# Varying a nanobody against a DUF402 protein

An aspartate sits in a helical stretch just beyond a glycine-rich strand of our target, a DUF402 domain-containing protein from Halobacteria. The site around it mixes tyrosines, aliphatic side chains and charges of both signs. Everything said here about binding comes from a computed assessment of a modelled complex, so neither structures nor outcomes are measured.

The target sequence is: MVGQFGPAVEDSVGIGHGKPDGRRIDLGPGSVTDVDGETVTVERELSGGGSYDALGVPKREGDVATTKFREGRWWYPTVYRGADGERRGTYVNVCTPLEVFPDEVRYVDLHVDVIKQADGTVERVDDDELDDAVEAGLVGEQLAAKARSVAAAVESAL

The starting nanobody is: EVQLVESGGGLVQPGGSLRLSCAASGFLLYDYSMSWVRQAPGKGLEWVATIHWYHGITDYVDSVKGRFTISRDNAKKSLYLQMNSLRAEDTAVYYCAKDKYDGNTYDYRGQGTLVTVSS

A model of the two together, with the target as the first chain:
């Protein structure tokens, strides 16, 4: 639960993206735009140029990433949108249960993603990355089975 | 051992196109940000493009935006740079580089491939 000590609207928050090999990378800072019960909405502005590779669409100046982190959830969605509000698409990361702190969100990524294109097409990706992590001993078989189950549920619900 | 081997360079006229390739081995390509960097004759190293490990988002130096496209193929363990509308100022040795993040910290790069844009 995001309680009295969680982040507040307009706070700056880090995004502690853990990898199964023990690395931790901060994807932040992001700005908190909403807090609703156990869910914190975080926005990050993106520079123009380039693309969202798996979505196959250009990235433009003023694009925004909006991510919803719910305490204890095994997944989180990021919606990429233009300054005009047009959706580029949605990525859903599958992860260990999210931990929401006053100044950062923490989790370990479990590789499998579910992507929703602007046209509504849904695709599950990167199962091979999870397979590699299991083969390398970085993710246990029970944890991998949980990740795949979460990915299937997300894929069905999007 | 990490190895990065660039290829595809050559002589091309202004307005032409080339596709550079980088064969990667010794690491999981998808797990790291990958970049192309270049060094023009007598100049320092310049960052050109990155494909980020997180969601495969790409970024480019302003001078190549709209002309160059970075991509990767994880199954083939290869990184690519499609270069269109080439200009004389693009003449350089192009290097494939592996980093963790932050754009300027490379732990490995290849030996490079020369691109010459000349009439």
């Amino acid at each position: 639960m995001v309680g009295q000590f969680g982040p507040a609207v307009e706070d700056s928050v880090g995004i502690g993206h853990g990898k199964p090999d023990g690395r931790r990378i901060d994807l932040g800072p992001g700005s908190v735009t909403d807090v609703d019960g156990e869910t914190v909405t975080v926005e990050r502005e993106l520079s123009g140029g380039g693309s969202y590779d798996a979505l196959g669409v250009p990235k433009r100046e003023g694009d925004v990433a909006t991510t919803k982190f719910r305490e204890g959830r095994w997944w989180y969605p990021t919606v990429y949108r233009g300054a005009d509000g047009e959706r580029r698409g949605t990525y859903v990361n599958v992860c260990t249960p999210l931990e929401v702190f006053p100044d950062e969100v923490r989790y370990v990524d479990l590789h499998v993603d579910v992507i929703k294109q602007a046209d509504g097409t849904v695709e599950r990706v990167d199962d091979d990355e999870l397979d590699d992590a299991v083969e390398a001993g970085l993710v246990g078989e029970q944890l991998a089975a949980k990740a795949r189950s979460v990915a299937a549920a997300v894929e069905s619900a999007l | 051992e990490v190895q990065l081997v660039e290829s595809g360079g050559g002589l091309v006229q202004p307005g032409g196109s080339l596709r550079l390739s980088c064969a990667a081995s010794g690491f999981l390509l998808y797990d790291y940000s990958m970049s192309w960097v270049r060094q023009a004759p007598g100049k320092g190293l310049e960052w050109v493009a990155t494909i980020h490990w997180y969601h495969g988002i790409t970024d480019y130096v302003d001078s190549v935006k709209g002309r160059f496209t970075i991509s990767r193929d994880n199954a083939k363990k290869s990184l690519y740079l499609q270069m269109n509308s080439l200009r004389a100022e693009d003449t350089a040795v192009y290097y494939c580089a592996k980093d963790k993040y932050d754009g300027n910290t490379y732990d490995y790069r290849g030996q490079g491939t020369l691109v010459t844009v000349s009439s």

Numbering runs sequentially along each chain, with no antibody scheme. The nanobody meets the target mainly through CDR2, its second binding loop, with further contacts from CDR1, CDR3 and the framework. Each mutant makes one substitution in the current lead, meaning the best design so far, and is compared with it.

1. What does H55Q do in CDR2? The binder's histidine hydrogen-bonds to target Y80 and N93 and rests against Y80 and Y91. The mutant is predicted to bind worse, so histidine stays. No reliable pose emerges for the glutamine version. Glutamine can also make hydrogen bonds, but it probably cannot replace a flat ring fitted against tyrosines.

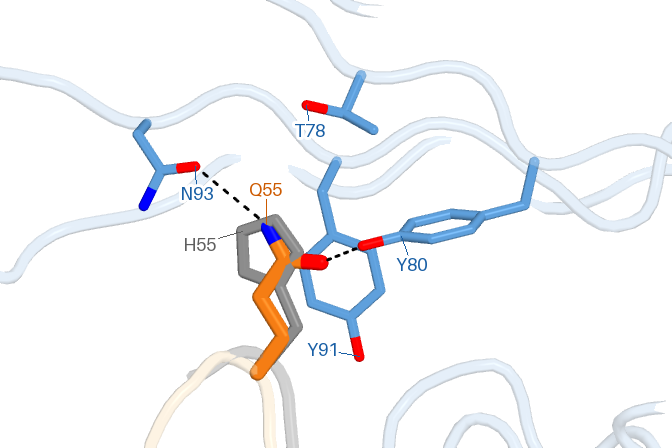
H55Q near target T78, Y80, Y91 and N93, with the old side chain in gray, the new one in orange and target residues in blue. The close-ups each come from a single predicted structure, whose polar contacts are dashed; the text goes by what most predictions agree on, which may be fewer bonds.

2. How does T58I fare in the same loop? The threonine hydrogen-bonds to target S51 through both side chain and backbone. Isoleucine comes out ahead in the prediction and joins the current lead. It keeps the backbone pairing and lies against target S51 and D53, suggesting that a snug, branched side chain is worth more here than the hydroxyl.

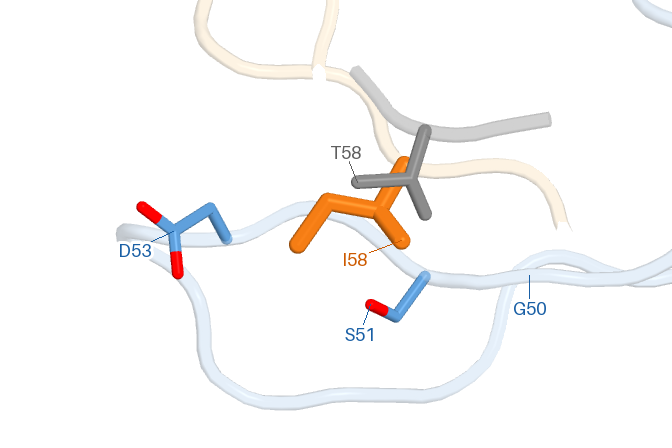
T58I beside target G50, S51 and D53.

3. Does Y32H make a difference in CDR1? The tyrosine hydrogen-bonds to target R23. Predicted binding is about the same, and the current lead keeps Y32. Histidine only grazes R23, and binder Y101 loses its contact with target I25, so neither interaction seems decisive at this stage.

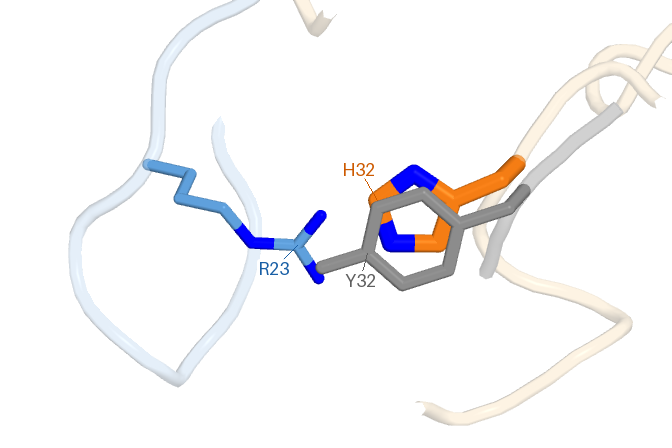
Y32H beside target R23.

4. What happens with D59I at the end of CDR2? The binder's aspartate forms a salt bridge with target K59. This mutant falls far behind in the prediction and is dropped. Its placement on the target is too uncertain to read contacts from, but a hydrocarbon side chain would plausibly leave the lysine without a charged partner.

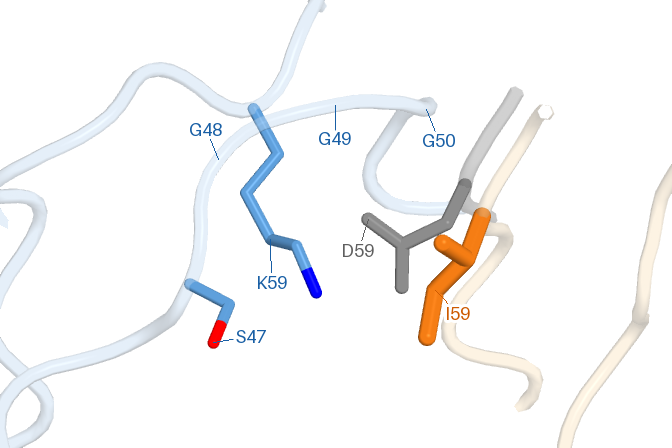
D59I with target S47, G48, G49, G50 and K59.

5. What about Y101W in CDR3? The tyrosine leans on target I25. With tryptophan, the nanobody is predicted to bind far worse, and the substitution is discarded. There is no dependable model of the new interface, though the larger double ring may be hard to accommodate.

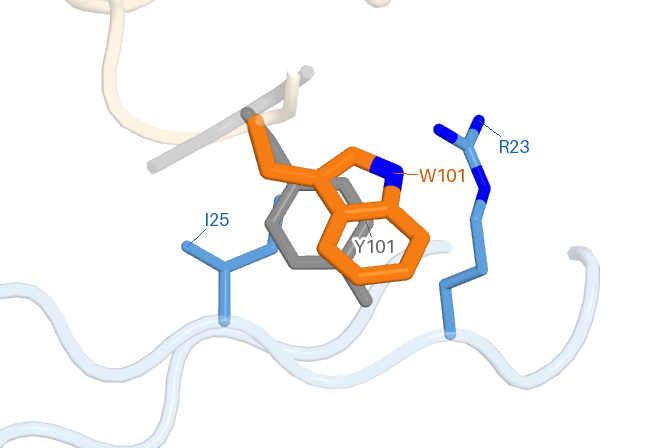
Y101W laid onto the earlier design's pose, near target R23 and I25.

6. How does CDR1 respond to Y30I? The tyrosine lies against E129 on a target helix. The prediction puts the mutant far behind, so Y30 remains. The complex has no convincing pose to inspect. Isoleucine is shorter and entirely nonpolar, which probably suits this acidic patch poorly.

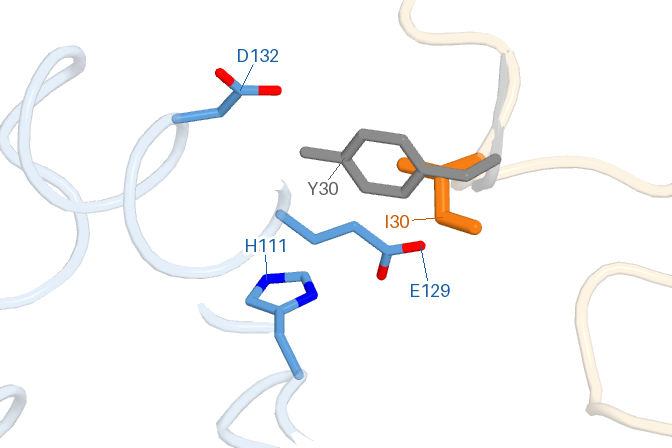
Y30I laid onto the earlier design's pose, near target H111, E129 and D132.

7. What does Y101D bring to CDR3? Again the residue replaced is the tyrosine touching target I25. This mutant is predicted to bind far better and becomes the current lead. Aspartate still touches I25 and adds a salt bridge to target R23. Elsewhere, binder Y32 settles against R23, the backbone of binder D31 hydrogen-bonds to target K19, and binder K65 bonds to the backbone of target G48. The likely driver is a charge pairing that neither tyrosine nor tryptophan can offer.

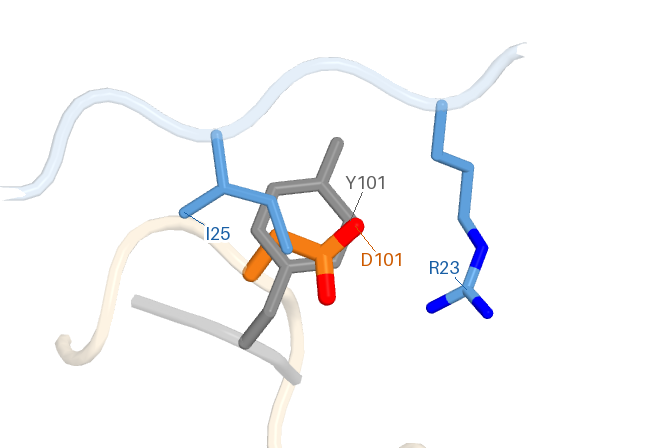
Y101D beside target R23 and I25.

8. Where does Y54I leave the design? This CDR2 tyrosine contacts target H17 and L27 and hydrogen-bonds to target Y76. The mutant comes out far behind in the prediction and is set aside. Isoleucine retains only the L27 contact, so the position appears to need tyrosine's reach and polar tip as well as a hydrophobic surface.

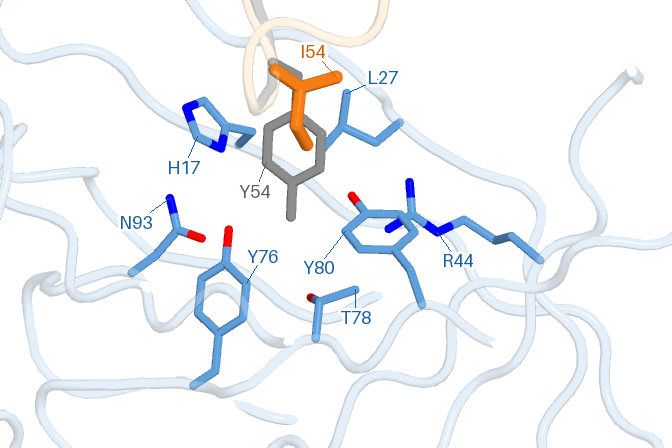
Y54I among target H17, L27, R44, Y76, T78, Y80 and N93.

9. What follows from Y30F, which removes just a hydroxyl from CDR1? In the current lead, the tyrosine rests on target E129 and hydrogen-bonds to target D132. Predicted binding is far worse, and tyrosine is kept. Phenylalanine touches target E129 and H111 but cannot bond to D132. Meanwhile, binder H55 gains packing against target N93, and binder I57 loses touch with target Y52. Together with Y30I, this points to the hydroxyl as the important feature.

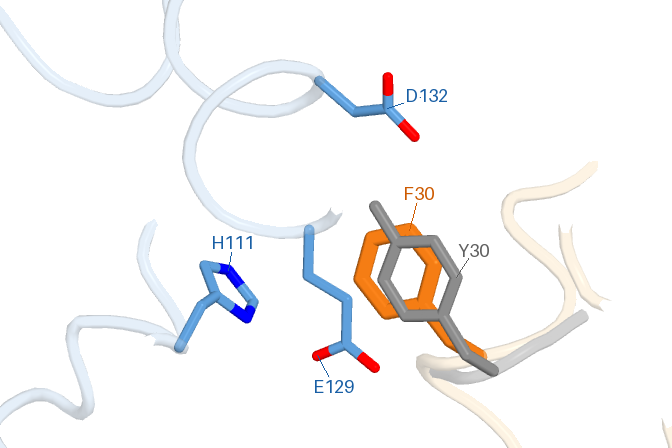
Y30F with target H111, E129 and D132.

10. Does I51L, a change of branching in CDR2, matter? The isoleucine sits against target D53. The two designs come out about level in the prediction, leaving the current lead unchanged. Leucine makes only glancing contact with D53, which suggests that this nonpolar contact contributes little.

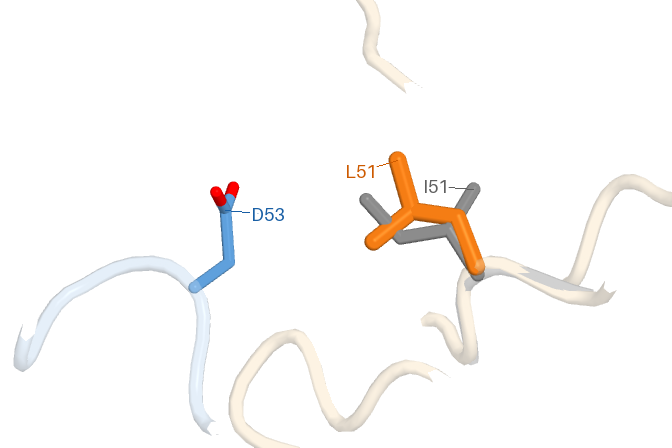
I51L beside target D53.

11. How does D59G compare? The CDR2 aspartate now hydrogen-bonds to target S47 as well as pairing with target K59. The glycine mutant is predicted to bind worse and is not kept. It merely brushes target G49 and G50. The bond from binder K65 to target G48 also disappears, as does the salt bridge from binder D101 to target R23. Both glycine and isoleucine remove the carboxylate, making its loss the likely common cause.

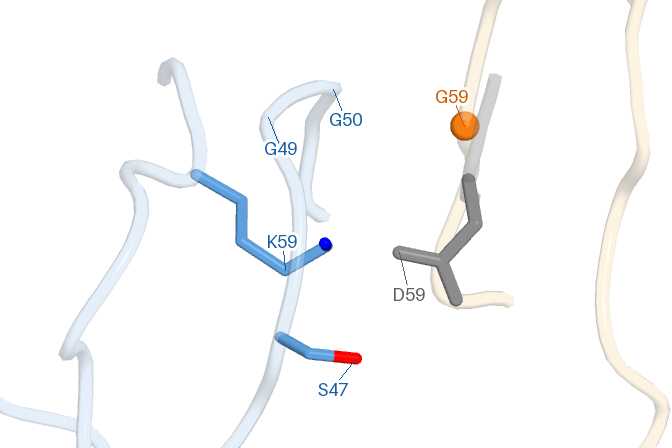
D59G with target S47, G49, G50 and K59.

12. What is the effect of I51Y? The CDR2 isoleucine being replaced touches only target D53. Tyrosine comes out ahead in the prediction and is carried forward. It preserves that contact and adds a hydrogen bond to D53. A hydrogen-bond donor probably suits the aspartate better than isoleucine or leucine, whose side chains have none.

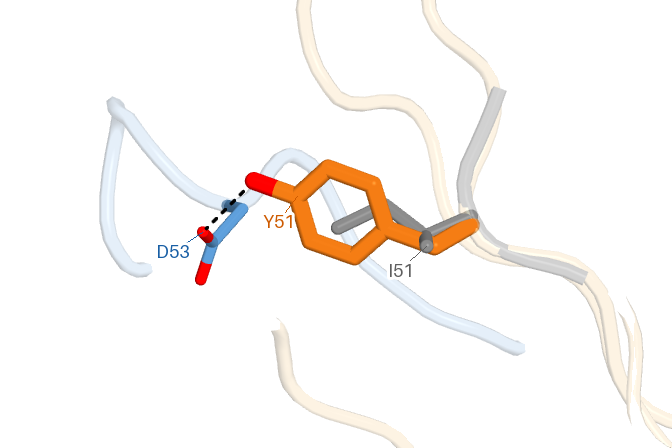
I51Y beside target D53.

13. What does D99N change in CDR3? This aspartate has no consistent contact with the target. The mutant is predicted to bind better and takes over as the current lead. Asparagine has no lasting partner on the target either, so contacts do not explain the gain. Removing a negative charge might ease repulsion from an acidic target or alter the loop's shape, but both ideas are speculative.

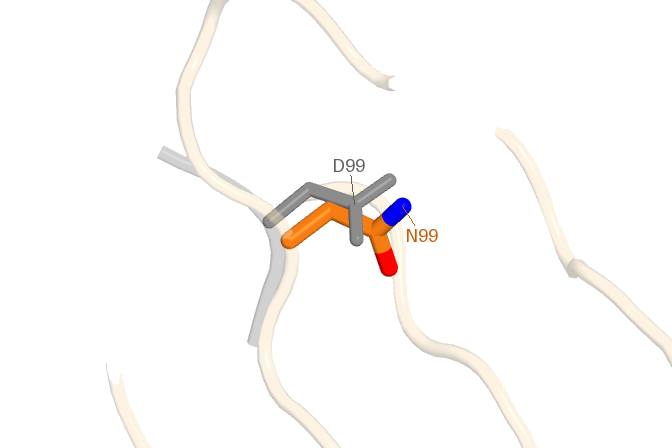
D99N, with no target residue close enough to be drawn.

14. How does Y51H play out in CDR2? The tyrosine both touches and hydrogen-bonds to target D53. The prediction is essentially unchanged, and Y51 stays. Histidine makes the same kinds of contact, supporting the idea that a ring able to bond to D53 matters more than which ring it is.

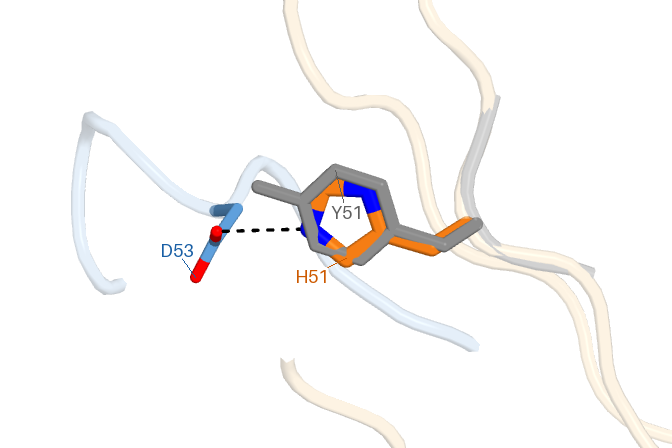
Y51H beside target D53.

15. What comes of shortening a CDR2 side chain with I57V? The isoleucine nestles against target K59 and Y80. The mutant is predicted to bind about as well, and the current lead retains isoleucine. Valine keeps the K59 contact but no longer reaches Y80, an apparently affordable loss.

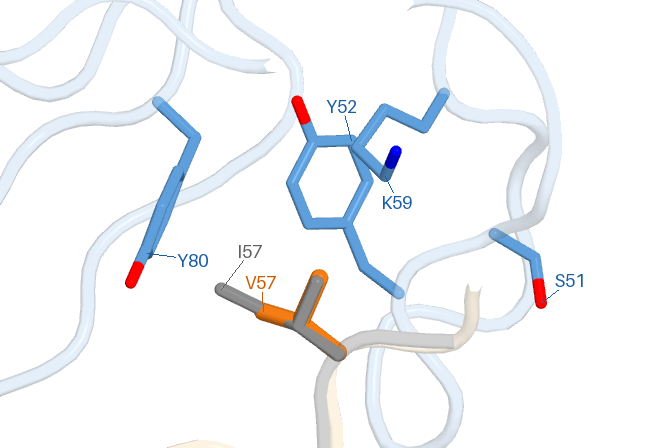
I57V with target S51, Y52, K59 and Y80.

16. How does I58Y fare? This CDR2 isoleucine pairs its backbone with that of target S51 and lies against target D53. Tyrosine comes out far behind in the prediction, so isoleucine stays. The mutant keeps both interactions and even adds a hydrogen bond to D53, while binder D59 loses its bond to target S47. The bulky ring may disturb its neighbors, though the contacts alone hardly explain so large a drop.

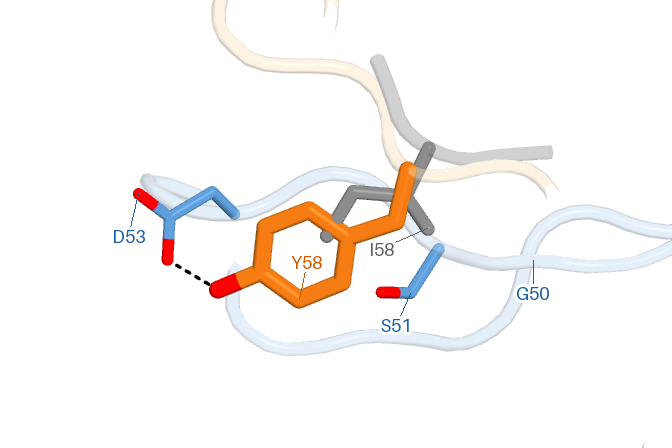
I58Y with target G50, S51 and D53.

The best design overall combines I51Y, T58I, D99N and Y101D, and it is predicted to bind far better than the start, with a confidently modelled interface.

Its sequence is: EVQLVESGGGLVQPGGSLRLSCAASGFLLYDYSMSWVRQAPGKGLEWVATYHWYHGIIDYVDSVKGRFTISRDNAKKSLYLQMNSLRAEDTAVYYCAKNKDDGNTYDYRGQGTLVTVSS

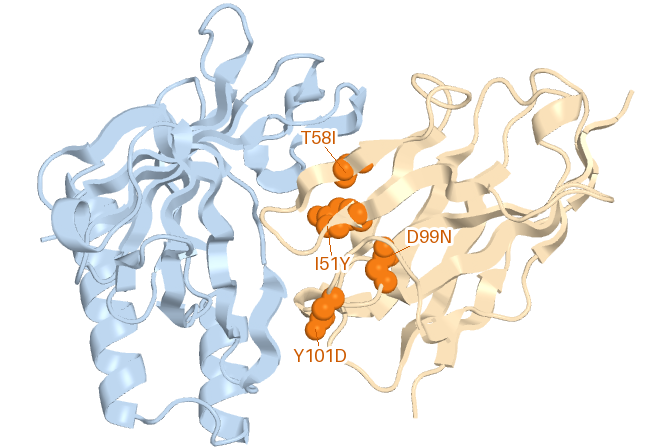
The final complex, with the target in pale blue, the binder in pale orange and the side chains that differ from the start as orange spheres.

So what does this target want from a binder? The predictions favor an interface built on CDR2, with the backbones of binder G56 and I58 paired to target D53 and S51. Binder Y54 and H55 supply rings that both pack and hydrogen-bond, and binder W53 covers target H17, K19, I25 and L27, although no mutant tests it. Binder position 51 does best with a ring that can bond to target D53, either tyrosine or histidine, and position 58 with the moderate hydrophobic bulk of isoleucine.

Around that core, the predictions favor aspartates at binder positions 59 and 101, facing target K59 and R23, and a tyrosine at 30 whose hydroxyl reaches target D132. Asparagine is preferred to aspartate at binder position 99 for reasons that remain unclear, while 32 tolerates histidine and 57 tolerates valine. The changes to avoid in the binder, for the sake of predicted binding, are removing the hydroxyl at 30 or the charge at 59, giving up the rings at 54 and 55, and placing large aromatic side chains at 58 or 101.